# Nanobody substitutions against a Terriglobia F5/8 type C domain protein

The target was an F5/8 type C domain-containing protein from Terriglobia, possibly just one domain of it. Its site spanned several strands, the adjoining loops and a helical residue.

Target sequence: MAPAFLLPESTAREGGQGPEFRLDAHTRQPLLLTLGINRILEQESLEVSVWGSCDGKEWRPLVAFPPKSYCGKYHLTLDLARHSDVAMLRAQWTMSRWDQDRPQPLFGFYVYAEELQLHVAGAA

Starting nanobody (VHH): QVQLQESGGGLVQAGGSLRLSCAASGSISSFNTVGWYRQAPGKQREFVAISIGGNAYYAGSVKGRFTISRDNAKNTVYLQMNSLEPEDTAVYYCNVQRDFDNYWGQGTQVTVSA

Structure prediction before any mutation:
């Protein structure tokens, strides 16, 4: 699979979900997932997870980033071999905030996926 | 909960070798993914090496020079670093992951002098 955004850079003020991303039928290598957060207000937390489905109707979480309160790039690995029934992926997110006097949270973020390629390094 | 502690970092001259160790406070046999990441000053953390299901995956900049391994009996993850270059200077972080559990070490400094 070519590198792609599961969720293009977005600005969000509430929880939500991204578009459905269809996997190539032959994608079997692990994915390196990158959560990039380029905007966050103080005293807020973003929780992002990647969900999978076989048919687009029933969805289950596959991996989740720990809660994030700072800008940066964060990484997770998704082992698709453990989810052979999954044909499509979707990012989903929730938000929380400590400061109840602020009107709404705000996050600028994206989720990027790239297939890891098996390297011919010295045999273990 | 699992706590990770890296060791083996330090100062080394270019062309030299170091072996990083990452000792876990508990069993790591259930973690299908172990890895090493690094962060140089002023740069973003980047993937270095990941081991999944007995297969190893490397960043292009370290392929052929670095080798990841794990010893489940010792609850330890290793990174053998050969032919070190000044561009390898960074804080190196150990990571173990399964489904929804994701643990990181505090990092160990590696400095490669010309």
């Amino acid at each position: 699979m070519a590198p792609a955004f599961l969720l293009p850079e977005s600005t969000a003020r509430e929880g939500g979900q991204g578009p459905e991303f269809r996997l190539d039928a032959h994608t079997r290598q692990p994915l390196l997932l990158t959560l990039g957060i380029n905007r966050i207000l103080e005293q807020e937390s973003l929780e992002v997870s990647v969900w999978g489905s076989c048919d687009g109707k029933e969805w289950r979480p596959l991996v989740a980033f720990p809660p994030k309160s700072y800008c940066g790039k964060y990484h997770l690995t998704l082992d698709l071999a453990r989810h052979s029934d999954v044909a499509m992926l979707r990012a989903q997110w929730t938000m929380s905030r400590w400061d109840q006097d602020r009107p709404q949270p705000l996050f600028g973020f994206y989720v990027y996926a790239e297939e890891l390629q098996l390297h011919v390094a010295g045999a273990a | 909960q699992v706590q990770l502690q890296e060791s083996g970092g330090g100062l080394v001259q270019a062309g030299g070798s170091l072996r990083l160790s990452c000792a876990a406070s508990g069993s790591i046999s259930s973690f299908n993914t172990v890895g090493w990441y690094r962060q140089a000053p002023g740069k973003q953390r980047e993937f270095v090496a990941i081991s999944i299901g007995g297969n190893a995956y490397y960043a292009g900049s370290v392929k052929g020079r670095f080798t990841i391994s794990r010893d489940n009996a010792k609850n330890t993850v290793y990174l053998q670093m050969n032919s070190l270059e000044p561009e390898d200077t960074a804080v190196y972080y150990c990571n173990v992951q399964r489904d929804f559990d994701n643990y990181w070490g505090q990092g160990t400094q590696v400095t490669v002098s010309a």

Numbering runs sequentially along each chain, without an antibody scheme. Substitutions are always in the nanobody. All structures and effects here come from structure prediction, and real binding may differ.

## The CDR loops across the site

The first design, I52D+Y58F+D99E, had much lower predicted affinity than the start. In CDR2, I52 had rested against target P30, T77 and D79, whereas aspartate only grazed P30. F58 still touched target H119. In CDR3, E99 made a backbone hydrogen bond with target A64 but lost the salt bridge to target R82. Either loss could have been costly.

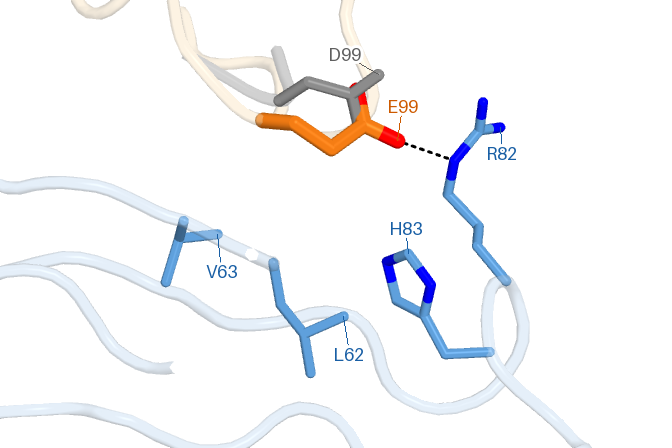
D99E beside target L62, V63, R82 and H83, with the old side chain gray, the new one orange and target residues blue. Throughout, dashed lines are the polar contacts of just the one model drawn; some don't hold up in repeat predictions, and the text doesn't count them.

N32D+A56V+Y57H also lowered predicted affinity sharply, and the complex could not be modelled reliably. N32 in CDR1 had hydrogen-bonded to target D79, which an aspartate might repel. A56 had only skimmed the target, but its CDR2 neighbour Y57 had hydrogen-bonded to target Q29 and lain against P30, L116, Q117 and L118. Histidine would probably cover less of that patch.

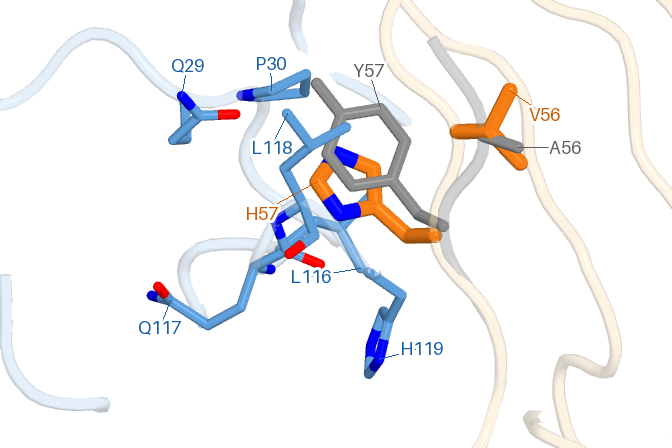
Y57H and A56V laid onto the earlier pose, near target Q29, P30 and L116 to H119.

With Y57Q+N102S, predicted affinity was far lower and the binding mode uncertain. Glutamine can hydrogen-bond but lacks tyrosine's flat face for proline and leucine contacts. Serine also shortened the CDR3 residue that had touched target L76.

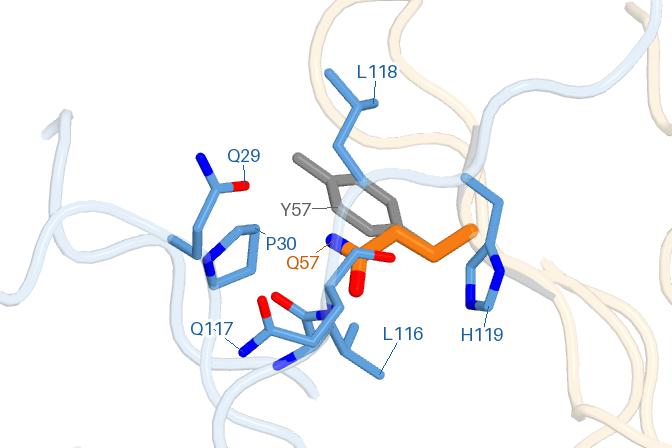
Y57Q superimposed on the earlier pose, with target Q29, P30 and L116 to H119.

N32V+N102T left predicted affinity about the same, so the start remained the current lead. V32 traded the hydrogen bond to target D79 for contact with R82, and T102 touched target P66 as well as L76. New hydrogen bonds linked binder T33 to target T77 and the backbones of binder D99 and target A64. The bond to D79 therefore seemed replaceable.

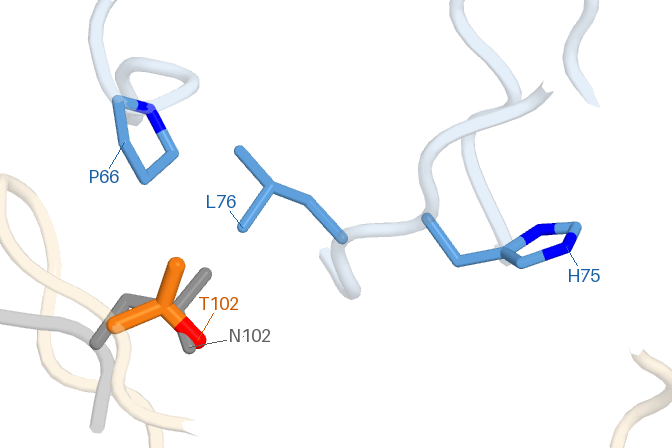
N102T next to target P66, H75 and L76.

I52R+Y57V+N102F gave much lower predicted affinity, with no dependable placement of the nanobody. Arginine might in principle pair with target D79, but it replaced a compact hydrophobic contact. Valine removed both the ring and hydroxyl of Y57, so this result said little about phenylalanine at 102.

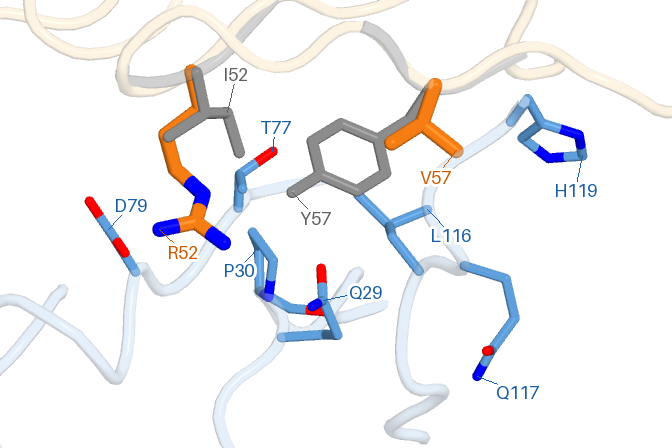
I52R and Y57V laid onto the earlier pose, among target Q29, P30, T77, D79, L116, Q117 and H119.

## CDR3 and the P61 to A64 strand

Predicted affinity fell steeply for I50M+I52L+F100Q, whose pose was unresolved. The CDR2 substitutions stayed hydrophobic, and I50 had only brushed the target. F100, however, had lain along target P61, L62, V63 and A64. A polar amide seems poorly suited to that nonpolar stretch, though the reshaped CDR2 may also have contributed.

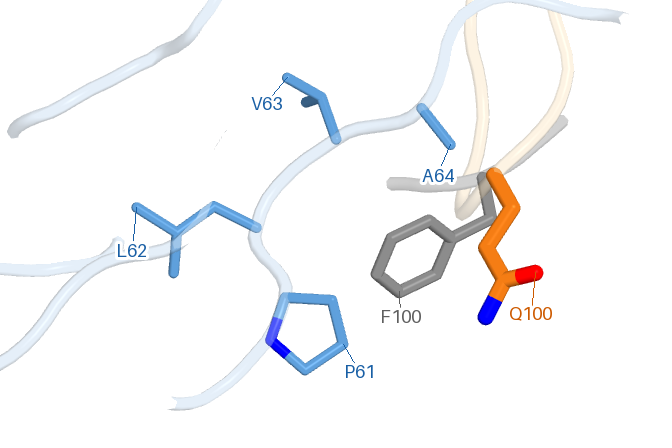
F100Q placed on the earlier pose, beside target P61 to A64.

For T33N+F100S, predicted affinity was again much lower. No trustworthy complex emerged, but serine would leave most of the strand beneath F100 uncovered, while asparagine altered the CDR1 residue touching target T77.

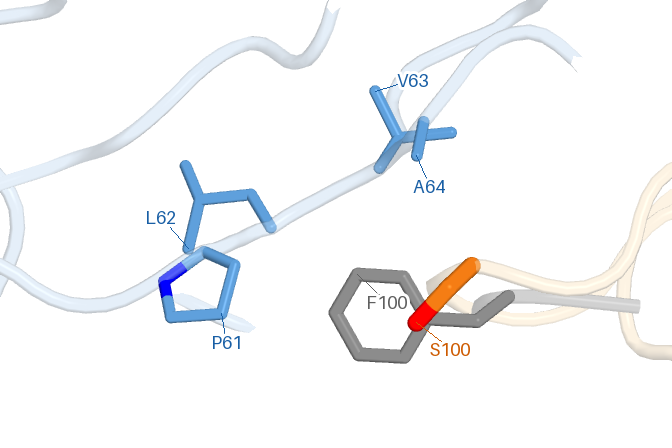
F100S with target P61, L62, V63 and A64.

## CDR2 and the L116 to H119 loop

Y57K+N102R brought a large drop in predicted affinity and no convincing pose. Both substitutions put flexible, positively charged chains where the originals had met largely nonpolar surfaces: target P30, L116 and L118 for Y57, and target L76 for N102.

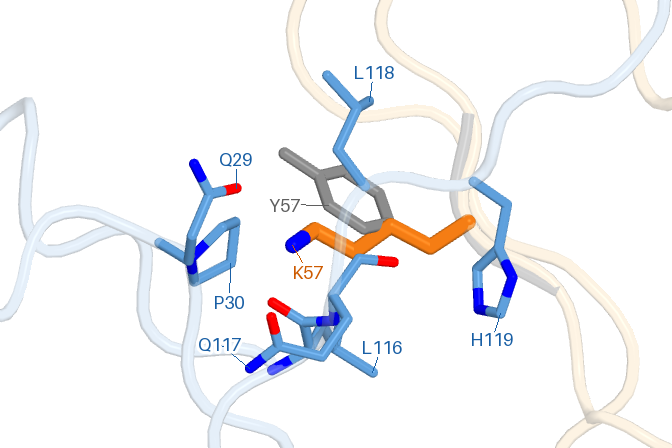
Y57K overlaid on the earlier pose, near target Q29, P30 and L116 to H119.

A56T+Y58R had lower predicted affinity. A56 had lightly touched target L118 and H119, while T56 grazed only L118. R58 met target H119 as tyrosine had. These small differences did not explain the decline.

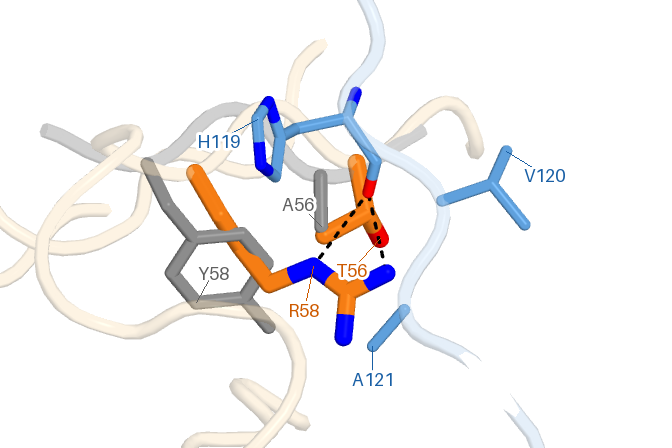
Y58R and A56T beside target H119, V120 and A121.

With N32S+T33S+Y58V, predicted affinity was higher, and this became the current lead. S32 gave up the bond to target D79 and brushed R82, while S33 hydrogen-bonded to target T77, which threonine had simply rested against. V58 kept contact with target H119, so a ring appeared unnecessary there. Binder D99 gained the backbone bond to target A64. Smaller side chains may have let the loops settle better, but no single substitution could be credited.

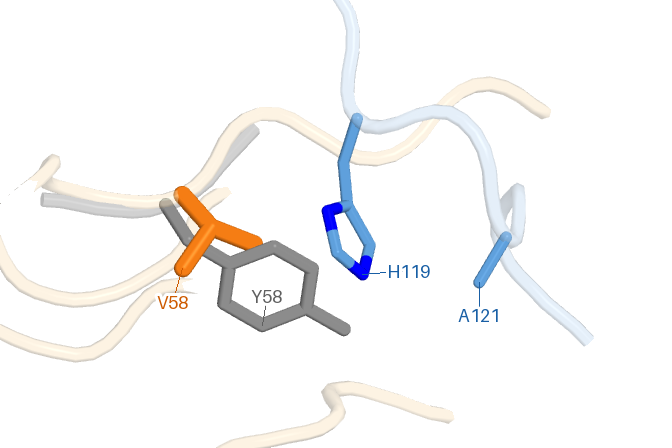
Y58V near target H119 and A121.

## CDR3 near R82 and T77

Against the new lead, Y57R+D99A+F100L had far lower predicted affinity and could not be placed with confidence. It removed the aromatic rings at 57 and 100, along with the carboxylate that paired with target R82. Leucine's hydrophobicity was not enough in this combination.

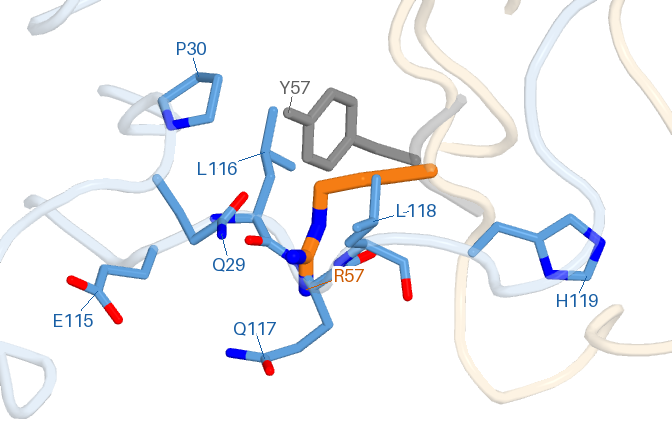
Y57R laid onto the earlier pose, with target Q29, P30 and E115 to H119.

S51Y+D99N+F100V reduced predicted affinity greatly, leaving the pose in doubt. S51 in CDR2 had made no consistent target contact. Asparagine resembles D99 in shape but cannot form its salt bridge with target R82, and valine would probably span less of the target strand than F100.

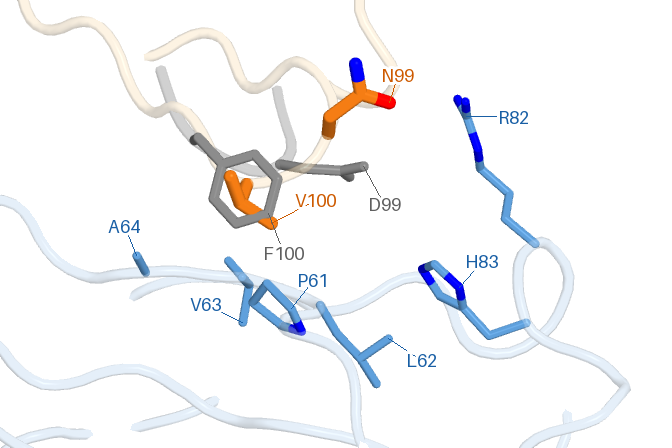
F100V and D99N near target P61 to A64, R82 and H83.

Much lower predicted affinity followed N55R+Q97E. R55 in CDR2 still touched target L118. E97 in CDR3 retained glutamine's hydrogen bonds to target T77 and its contact with L76, but no longer fitted snugly against T77. Binder D99 also lost its backbone bond to target A64. Burying a charge at 97 may have been costly, although R55 could share the blame.

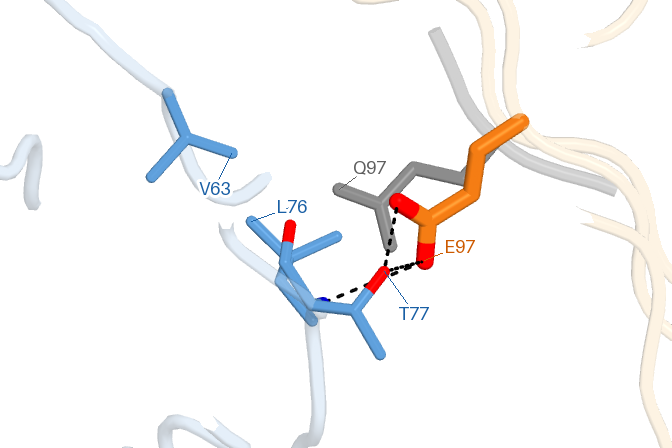
Q97E beside target V63, L76 and T77.

For N55D+Q97V+F100D, predicted affinity was far lower, with no reliable binding mode. Valine could not reproduce the side-chain hydrogen bonding of Q97 to target T77. The aspartates put charges at positions that had faced target L118 and the nonpolar P61 to A64 strand.

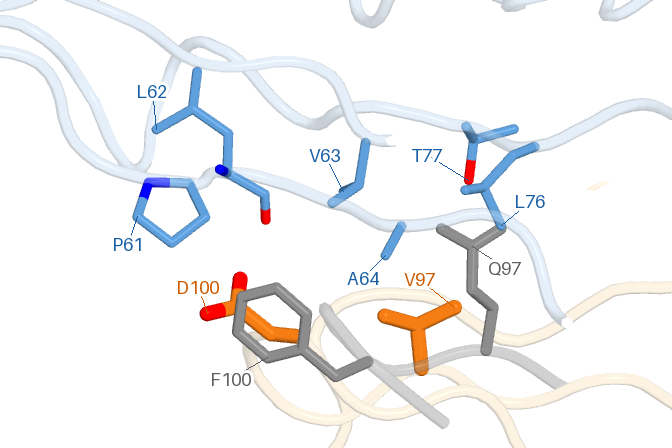
F100D and Q97V with target P61 to A64, L76 and T77.

## CDR1 and its neighbours

S32A+A56P lowered predicted affinity. A32 skimmed target R82 just as serine had. P56 preserved the backbone hydrogen bond that A56 made with target H119 in the current lead, and sat more closely against that residue. The contacts offered no explanation, though proline might have strained CDR2.

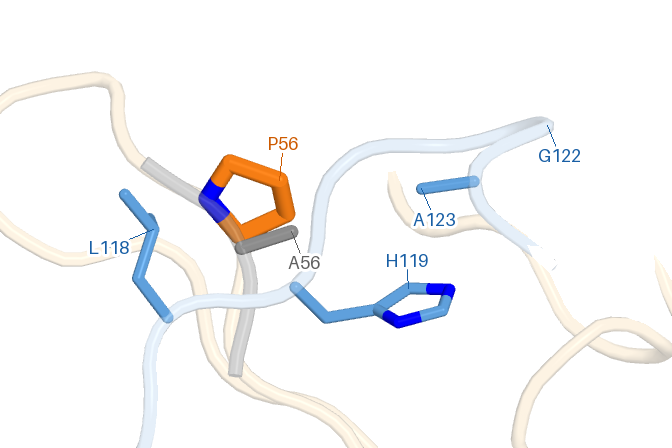
A56P near target L118, H119, G122 and A123.

Predicted affinity was much lower with S33N+G54K+D99S. N33 kept the bond to target T77 and added one to its backbone, while K54 in CDR2, like glycine, made no stable target contact. S99 bonded to the backbones of target L62 and A64 but lost the R82 salt bridge, and binder I52 lost contact with target T77. The added hydrogen bonds apparently did not compensate.

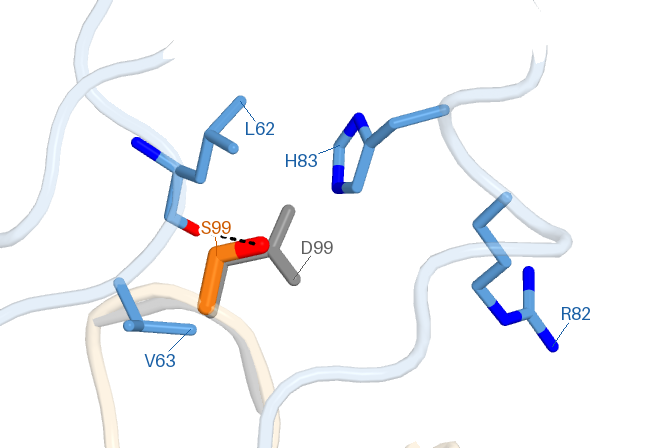
D99S beside target L62, V63, R82 and H83.

S33D+Y57S caused a steep fall in predicted affinity. D33 still bonded to target T77 but brought a like charge close to target D79. S57 touched target L116 and bonded to the Q117 backbone, giving up Q29, P30 and L118. CDR2 seemed to shift: binder residues 54 to 56 gained contacts around target H119 and A121, while I52 left target T77 and D79, and V58 left H119.

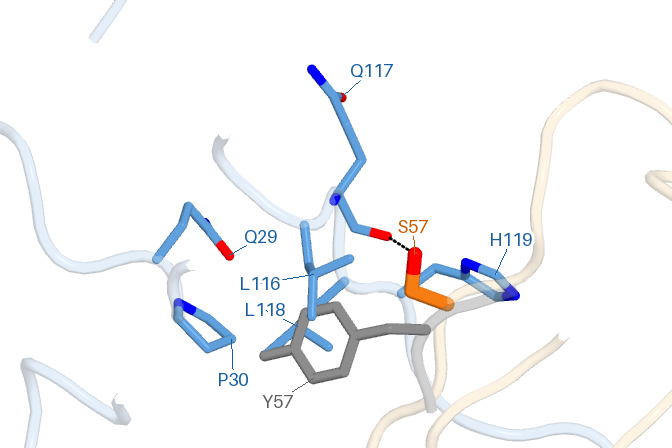
Y57S with target Q29, P30 and L116 to H119.

With S33H+A56S+D99R, predicted affinity was far lower and the pose undetermined. Arginine at 99 would face target R82 with a like charge in place of the salt bridge. Histidine might also crowd target T77, while the effect of serine at 56 could not be separated out.

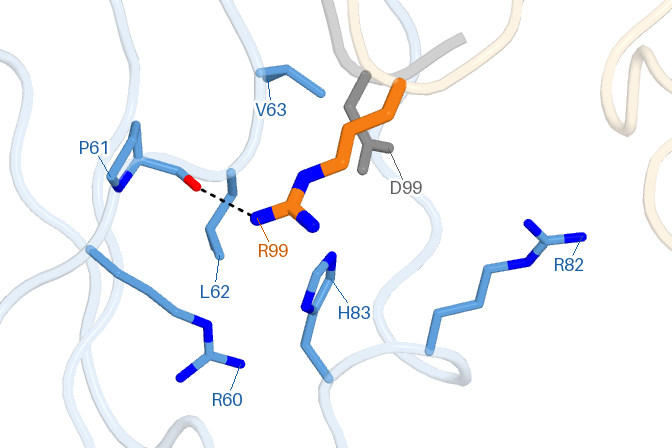
D99R laid onto the earlier pose, near target R60 to V63, R82 and H83.

## The patches beside L76 and T77

I50L+N102L had higher predicted affinity and became the current lead. I50 had rested against target T77, whereas L50 only brushed T77 and L116. L102 contacted target P66 and L76, as asparagine had in the preceding lead. Leucine plausibly suited that nonpolar patch better, but neither substitution was tried alone.

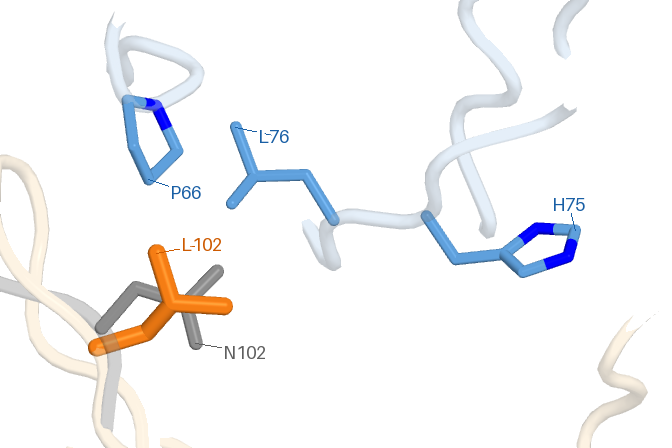
N102L beside target P66, H75 and L76.

## The whole interface

The best design overall was this last one, carrying N32S+T33S+I50L+Y58V+N102L. Its predicted affinity was much higher than the start's, and its interface was modelled confidently.

Final sequence: QVQLQESGGGLVQAGGSLRLSCAASGSISSFSSVGWYRQAPGKQREFVALSIGGNAYVAGSVKGRFTISRDNAKNTVYLQMNSLEPEDTAVYYCNVQRDFDLYWGQGTQVTVSA

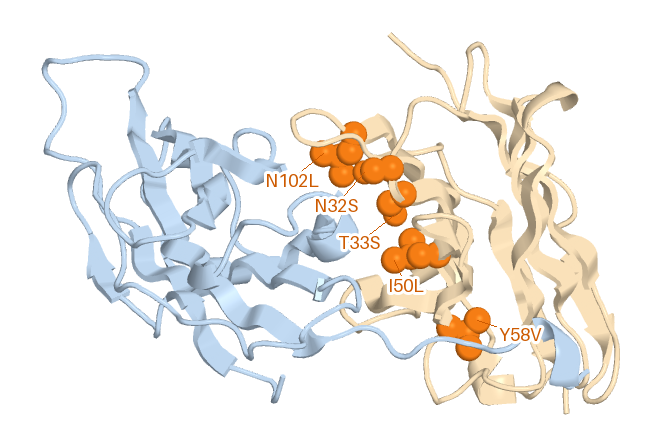
The final complex, with the target pale blue, the nanobody pale orange and side chains that differ from the start as orange spheres.

## What the target wants from a binder

The predictions favor aromatic anchors in CDR2 and CDR3: Y57 against target Q29, P30 and L116 to L118, and F100 along target P61 to A64. They also favor D99 pairing with target R82, neutral Q97 bonding to target T77, and hydrophobic I52 over target P30, T77 and D79. Every design that replaced one of these had much lower predicted affinity, though always alongside other substitutions.

Around that core, the favored combination had small serines at 32 and 33, leucine at 50, alanine at 56, valine at 58 beside target H119, and leucine at 102 against target P66 and L76. Framework residues Y37, Q44, R45 and F47 met target H75, K73, L32 and L116, but were never varied.

The predictions argue against shrinking the aromatic anchors, putting charges on the nonpolar patches, placing an acid near target D79, or giving up the R82 salt bridge.